# Editing a minibinder against a Rhizobium DUF3828 protein

The starting design is a 73-residue, three-helix minibinder that lies across a largely helical face of its target, a DUF3828 domain-containing protein from Rhizobium. All structures and changes in binding described here are predicted, not measured.

Target sequence: MYYLRFAYVAASLLGFAAAASANEPLDPVKAVMEVAVKGKGEYFDPNSLMALYSLAFTRDMVAAMLKTKEKDGEMLLDYDPVIGGQDNCQLKNVTYKQGQQKGKKVTVRVEFSAMGCFGDKSVRRVDFDLVQEGYAVPTQWYFVDDIRHVEKDGKTTMSLRQQLKEMAAN

Starting binder sequence: SDLFLIIMAARGPSPDEDPEEVWEAYKDALIEELREELGDDFDPNSPDVQEFLQMLKEAFFRQIEAKKKAARQ

In silico complex, binder last:
Amino acid sequence: MYYLRFAYVAASLLGFAAAASANEPLDPVKAVMEVAVKGKGEYFDPNSLMALYSLAFTRDMVAAMLKTKEKDGEMLLDYDPVIGGQDNCQLKNVTYKQGQQKGKKVTVRVEFSAMGCFGDKSVRRVDFDLVQEGYAVPTQWYFVDDIRHVEKDGKTTMSLRQQLKEMAAN
Amino acid sequence: SDLFLIIMAARGPSPDEDPEEVWEAYKDALIEELREELGDDFDPNSPDVQEFLQMLKEAFFRQIEAKKKAARQ
Repeated sequence: MYYLRFAYVAASLLGFAAAASANEPLDPVKAVMEVAVKGKGEYFDPNSLMALYSLAFTRDMVAAMLKTKEKDGEMLLDYDPVIGGQDNCQLKNVTYKQGQQKGKKVTVRVEFSAMGCFGDKSVRRVDFDLVQEGYAVPTQWYFVDDIRHVEKDGKTTMSLRQQLKEMAAN
Repeated sequence: SDLFLIIMAARGPSPDEDPEEVWEAYKDALIEELREELGDDFDPNSPDVQEFLQMLKEAFFRQIEAKKKAARQ
């Protein structure tokens, strides 16, 4: 049973290595941030889940939706899980910094200010953890695996995956 | 926008792959992961689970069609 699962995944990875198609780590991050910057669209609709997020992220989102009987991922949370907070201004000074790749994982840090219309110049920091998935796509395709809010010292104050898991456990 | 949809079509199969087989592999992996996380409470045949799988399936095939249209342009 366990070997059959691994053999299938390995065969899928080999099949996709020949496709030659690839994205960059910034691509899915910018797609999510386009929703945040424009203030319209959805982060976790079925199209976004299939195109932008890893299997593990989608699993955690679906598990939380099933446990809470909520079919809209945006309704699971009482805050914006990408920007943080509830009453944000137009985002300003959005910057992206791609970290070092470690195996099939890489983190992109996004920084921005969200409260400038209230005179608050503070910078928020959001880490997008990306993974390469090869079971159904070229091995170079990156998907968002987690969205984390971090302090300037790098300490994580919120992990969306962790919150979804807590919702699914209740 | 068309460019956003092209980027979102990244999960689709390569030209030599059967789209139904790729979808079934993704679906089976998702179901197994959900079973491991939710345990005895998880019923893959429940109406709620099947509705969500259908929404994902429709999104998967919409993205394949978007990828095909982008390749013709």

Binder helix 1 reaches target Asn47, Ala51 and Trp141. Helix 2 runs along target Leu55, Arg59 and Ala63, while helix 3 covers target Pro46, Leu49, Met50, Val62 and Met65. Salt bridges to target Arg59, Lys67, Lys71 and Glu133 flank this mostly nonpolar core.

Each trial edits the incumbent, the best design so far, and is compared with it. Residues belong to the binder unless marked as the target's.

## 1. Ala10→Val + Tyr26→Leu + Glu32→Phe

Ala10→Val + Tyr26→Leu + Glu32→Phe amounts to a large downgrade in predicted binding. Tyr26, in helix 2, spans target Met50, Leu55 and Tyr135, but leucine holds none of them, plausibly for lack of the ring's reach. Val10 in helix 1 leaves target Trp141 as the binder shifts. Position 32 makes no lasting contact in either form.

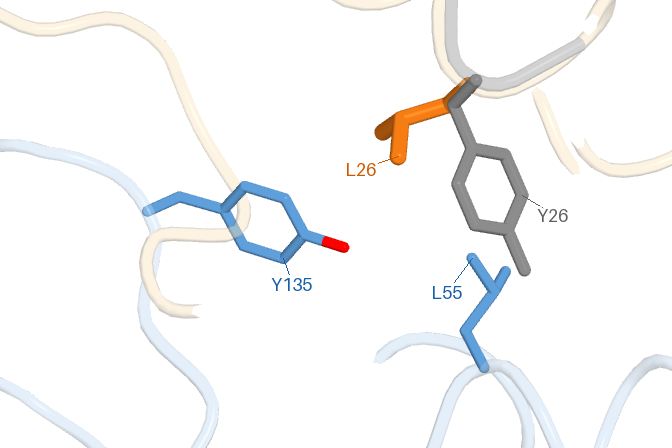
Tyr26→Leu beside target Leu55 and Tyr135, with the old binder overlaid on the new pose (old side chain gray, new orange, target residues blue). Here and below, any dashes link polar atoms that lie close in one sampled model; a bond that most other predictions lack is treated as absent in the text.

## 2. Phe4→Val + Met55→Lys

For Phe4→Val + Met55→Lys, the computed verdict is improved binding. Phe4 has no stable partner, whereas the compact valine settles against target Asn47 and Leu52. Nearby, Ser1 and the Asp2 backbone gain hydrogen bonds to target Glu34, although Arg11 loses its salt bridge to target Glu133. In helix 3, Lys55 keeps methionine's contact with target Pro46. Better seating of helix 1 is a likely explanation, but neither edit is tested alone. Both are carried forward.

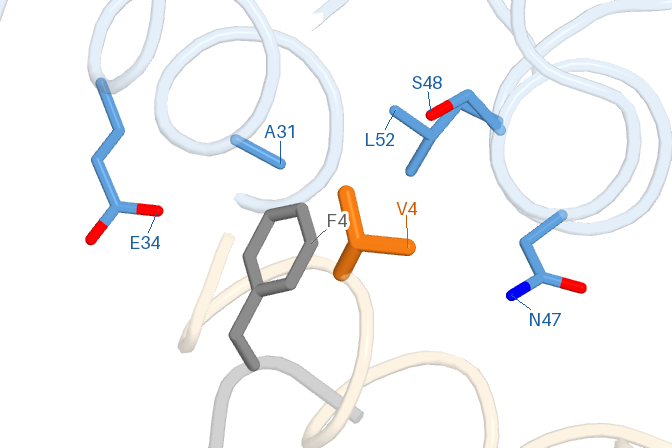
Phe4→Val with target Ala31, Glu34, Asn47, Ser48 and Leu52.

## 3. Gly12→Ile + Glu33→Leu + Leu34→Val

After Gly12→Ile + Glu33→Leu + Leu34→Val, the binder is expected to lose affinity. In helix 2, Leu33 still lies against target Leu55 and Arg59 but cannot form glutamate's salt bridge with the arginine. The shorter Val34 loses target Ala63, and loop position 12 remains peripheral. The pose moves, breaking the N-terminal hydrogen bonds to target Glu34.

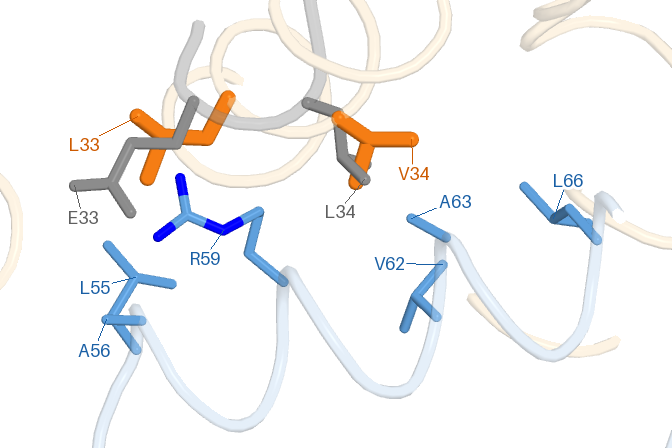
Leu34→Val and Glu33→Leu with target Leu55, Arg59, Val62 and Ala63.

## 4. Met8→Gln + Tyr26→Leu

For the Met8→Gln + Tyr26→Leu variant, predicted affinity falls sharply. The more polar Gln8 gives up methionine's contact with target Asn47. Leu26 retains target Tyr135 but loses Met50, Leu55 and Ala136, and the binder shifts. Both Leu26 variants fare badly, which suggests that this broad patch needs the aromatic ring, though each carries other edits.

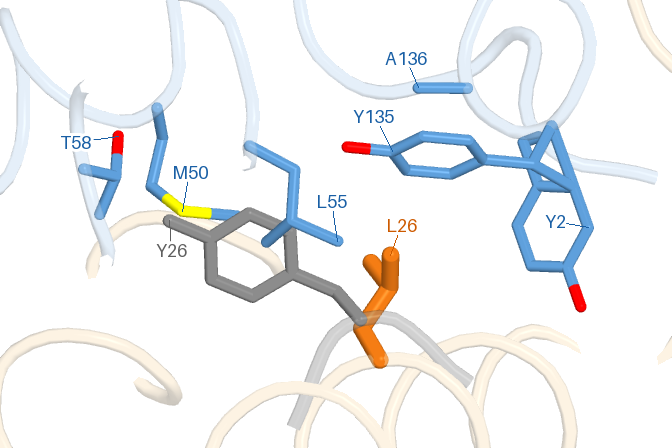
Tyr26→Leu with target Met50, Leu55, Tyr135 and Ala136.

## 5. Met8→Val + Glu37→Ile

As a variant of the incumbent, Met8→Val + Glu37→Ile is a weaker predicted binder. Valine also loses target Asn47, and in the shifted pose Asp2 and Leu3 let go of target Glu34 and Lys30, respectively. Glu37, in helix 2, pairs with target Arg59 but sits near the like-charged target Asp60. Isoleucine trades both the attraction and the repulsion for nonpolar contact with target Arg59 and Ala63.

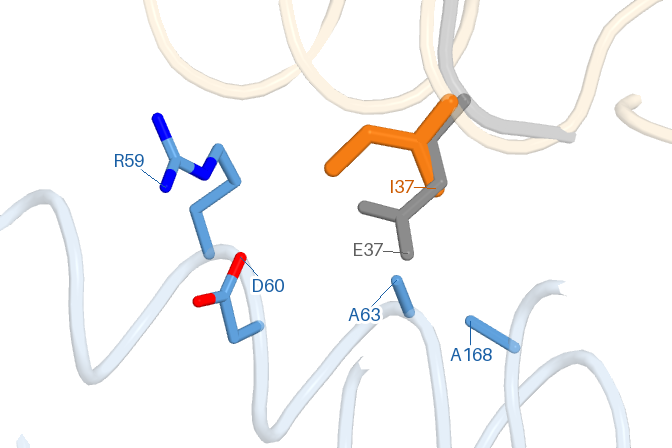
Glu37→Ile with target Arg59, Asp60 and Ala63, the old binder overlaid on the new pose.

## 6. Ala29→Met + Glu37→Tyr

Modelled binding by the Ala29→Met + Glu37→Tyr variant resembles that of the incumbent. Tyr37 replaces the salt bridge with packing against target Arg59, Ala63 and Ala168. Met29 loses alanine's contact with target Tyr135 and only grazes target Leu55. Gains and losses may cancel, and the charge at position 37 appears dispensable. The incumbent stays.

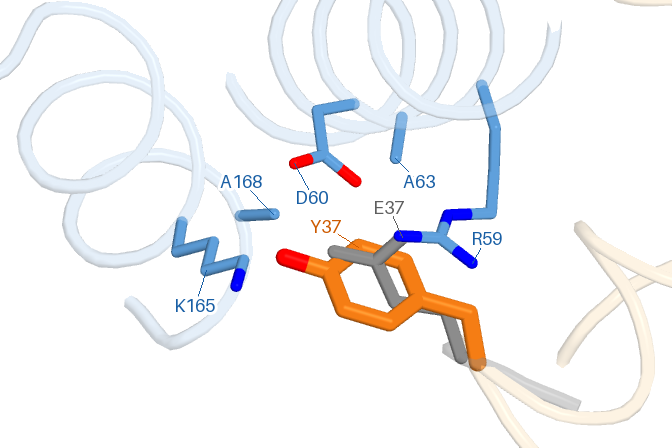
Glu37→Tyr with target Arg59, Asp60, Ala63 and Ala168.

## 7. Gly12→Glu + Glu37→Ile + Lys67→Arg

Gly12→Glu + Glu37→Ile + Lys67→Arg is a major downgrade in computed binding. Ile37 again meets target Arg59 and Ala63, and Arg67 in helix 3 gains target Trp141. Glu12 brings an acid near target Glu133 and the neighboring aromatics, with only faint contact. The binder moves and loses its hydrogen bonds to target Glu34. Both replacements of Gly12 accompany such a shift, so the loop may need glycine's flexibility.

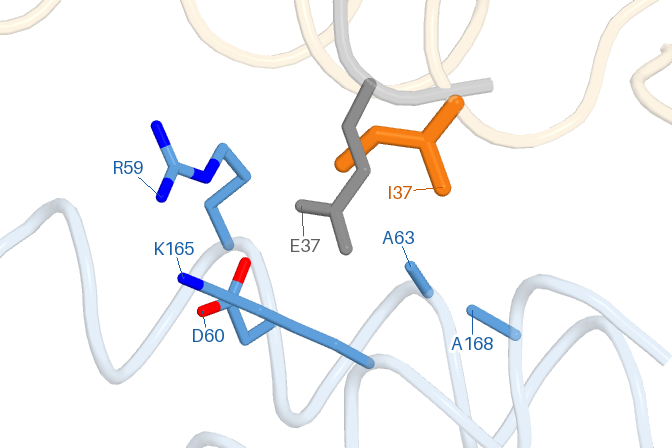
Glu37→Ile with target Arg59, Asp60 and Ala63.

## 8. Phe52→Tyr + Leu56→Met

With Phe52→Tyr + Leu56→Met, the prediction is greatly weakened binding. In helix 3, Tyr52 keeps target Val62, Met65 and Leu66 but loses Lys71, and it adds a hydroxyl to a nonpolar patch. Met56 keeps target Met50 but loses Pro46 and Leu49, which branched leucine may fit better. The pose shifts, and the N-terminal bonds to target Glu34 break.

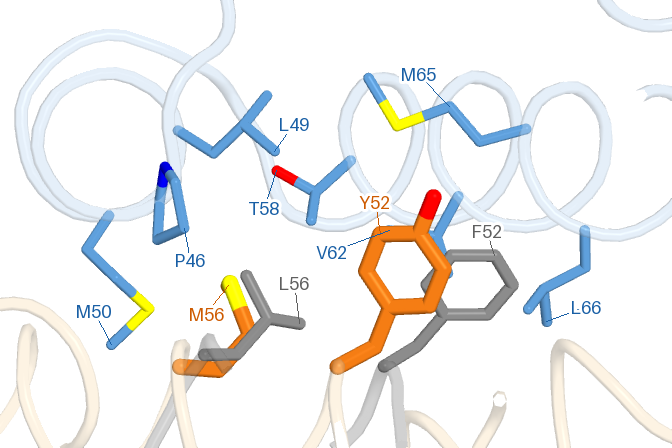
Phe52→Tyr and Leu56→Met with target Pro46, Leu49, Met50, Val62, Met65 and Leu66.

## 9. Ala10→Leu + Leu30→Arg

After Ala10→Leu + Leu30→Arg, a large loss in affinity is expected. The variant cannot be placed reliably on the target, so its contacts are unknown. In the incumbent, Leu30 rests against target Leu55 and Arg59, where an arginine would plausibly bury charge beside a like charge. Ala10 only skims target Trp141, but added bulk there could also contribute.

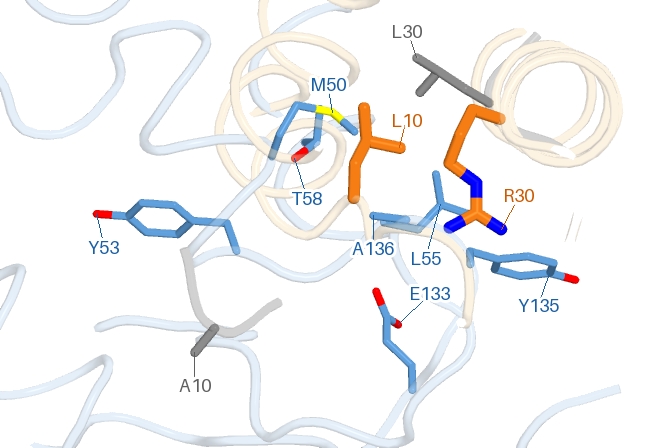
Leu30→Arg and Ala10→Leu laid onto the earlier pose, with target Met50, Leu55, Glu133 and Tyr135.

## 10. Ile7→Val + Ala29→Gly

For the Ile7→Val + Ala29→Gly variant, computed affinity drops. Ile7 sets helix 1 against target Asp27, Ala51 and Leu52. Valine, one carbon smaller, holds none of them in the shifted pose, and the N-terminal bonds to target Glu34 disappear. Gly29 loses target Tyr135 and may also loosen helix 2, since glycine favors helices poorly.

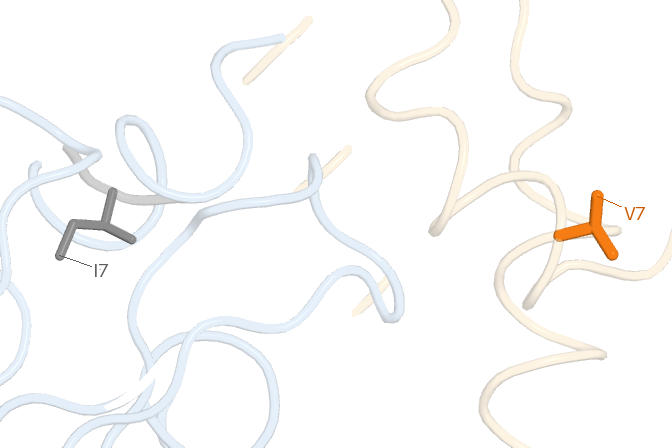
Ile7→Val, with the old binder overlaid on the new pose and no target residue close enough to draw.

## 11. Ser1→Arg + Phe52→Glu + Gln63→Glu

Relative to the incumbent, Ser1→Arg + Phe52→Glu + Gln63→Glu is predicted to bind more weakly. Arg1 loses serine's hydrogen bond to target Glu34 and forms no salt bridge in its place. Glu52 pairs with target Lys69 but abandons target Val62, Met65 and Leu66, probably a poor exchange for nonpolar packing. Position 63 stays marginal, and the pose shifts.

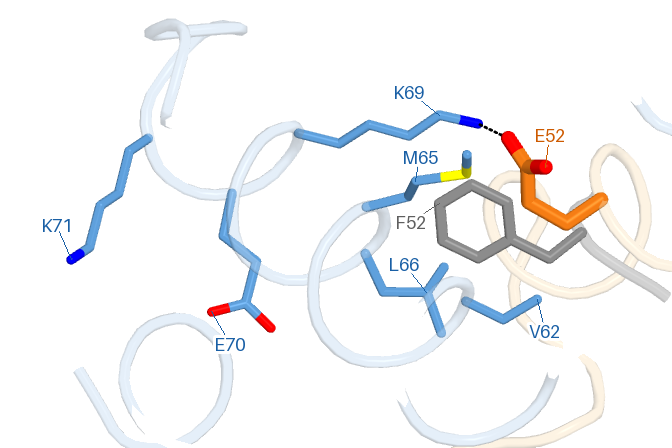
Phe52→Glu with target Val62, Met65, Leu66 and Lys69.

## 12. Glu37→Ile + Phe52→Ile + Ile64→Val

Predicted binding by the Glu37→Ile + Phe52→Ile + Ile64→Val variant surpasses that of the incumbent. Ile52 loses target Lys71 but covers target Val62, Met65 and Leu66 without introducing a polar group. Ile37 lies against target Arg59 and removes the acid beside target Asp60. Position 64 stays off the interface. Elsewhere, Glu17 and Val22 gain target Val137, and Trp23 gains target Met50.

Ile37 also appears in trials 5 and 7, so its value may depend on the accompanying edits, and no single edit can be credited. All three are carried forward.

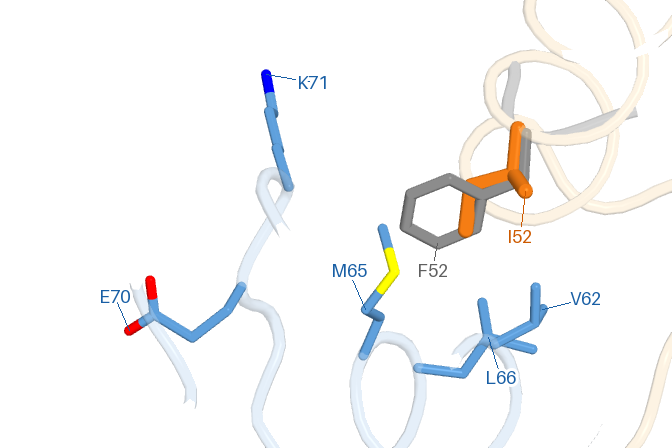
Phe52→Ile with target Val62, Met65, Leu66 and Lys71.

## 13. Ile7→Phe + Lys67→Arg

Ile7→Phe + Lys67→Arg is a downgrade in modelled binding. Phe7 loses target Asp27, Ala51 and Leu52, and the shift in pose separates Asp2 from target Glu34 and Lys38. Arg67 only brushes target Val137 and Trp141. Smaller and larger residues both lose the contacts at position 7, suggesting a site closely matched to isoleucine.

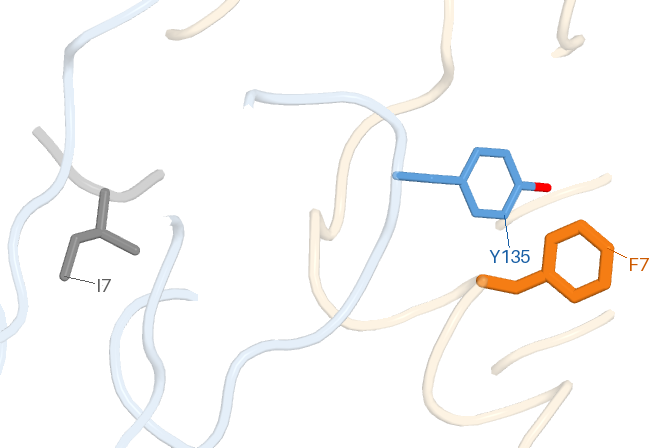
Ile7→Phe with target Tyr135, the old binder overlaid on the new pose.

## 14. Met8→Val + Glu33→Asp + Ala66→Phe

For Met8→Val + Glu33→Asp + Ala66→Phe, the computed verdict is weakened binding. Asp33 preserves the salt bridge with target Arg59, but its shorter chain no longer reaches target Leu55. Val8 again loses target Asn47, while Asp2 and Leu3 lose contacts with target Glu34. Phe66 in helix 3 finds no partner. Shortening at positions 8 and 33 is the likelier cost.

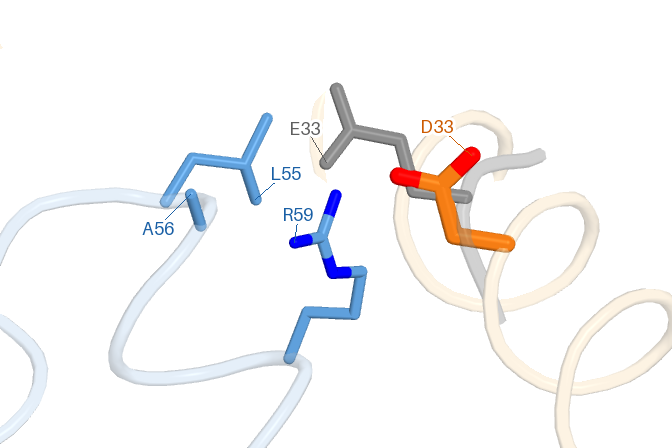
Glu33→Asp with target Leu55, Ala56 and Arg59.

## 15. Val22→Ile + Ala66→Phe

After Val22→Ile + Ala66→Phe, the binder is expected to show about the same affinity as the incumbent. Ile22 in helix 2 keeps target Val137 and adds target Ala136, while Ala29 loses target Tyr135. Phe66 again stays clear of the target. Both positions appear to tolerate extra bulk, and the incumbent stays.

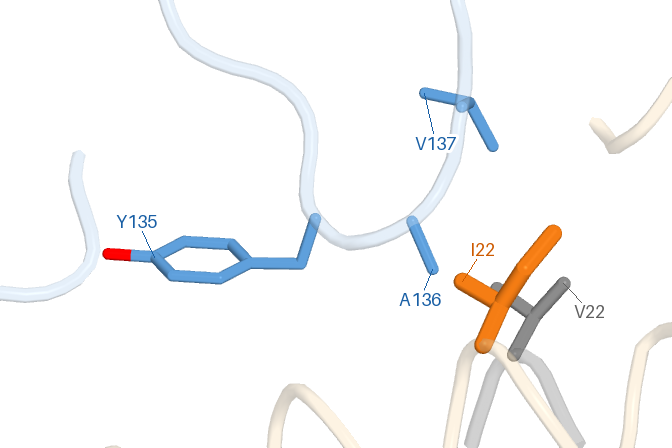
Val22→Ile with target Tyr135, Ala136 and Val137.

## Final design

The best design comes from trial 12 and carries Phe4→Val + Glu37→Ile + Phe52→Ile + Met55→Lys + Ile64→Val. It is predicted to bind far better than the start, with a confidently modelled interface.

Final binder sequence: SDLVLIIMAARGPSPDEDPEEVWEAYKDALIEELREILGDDFDPNSPDVQEILQKLKEAFFRQVEAKKKAARQ

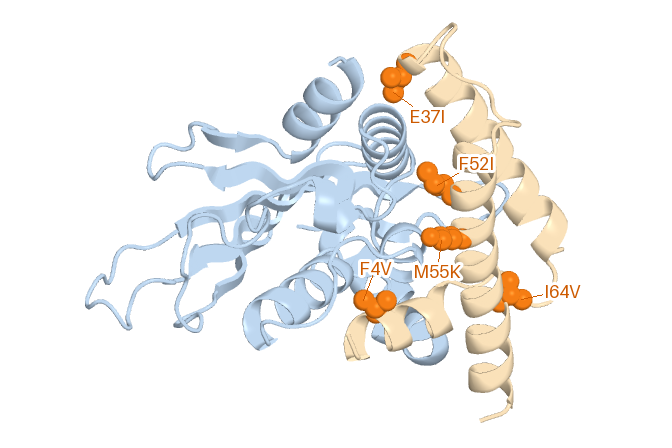
The final complex, with the target pale blue, the binder pale orange and the side chains that differ from the start as orange spheres.

## What the predictions favor

Because the edits come in groups, the preferences at each position are inferences. In helix 1, the predictions favor compact Val4 and Ile7 against target Leu52, the longer Met8 at target Asn47, and an N-terminus that hydrogen-bonds to target Glu34. Those bonds are lost in many variants with weaker predicted binding.

In helix 2, they favor aromatic Tyr26 across target Met50, Leu55 and Tyr135, with leucines at positions 30 and 34. Glu33 supplies both the charge for target Arg59 and the length for target Leu55, whereas position 37 can be uncharged. In helix 3, they favor branched nonpolar residues: Ile52 against target Val62, Met65 and Leu66, and Leu56 against target Pro46, Leu49 and Met50.

The changes to avoid are removing the ring at position 26, resizing Ile7, replacing Met8 or Gly12, enlarging Ala10, and placing charge at position 30 or polar groups at position 52.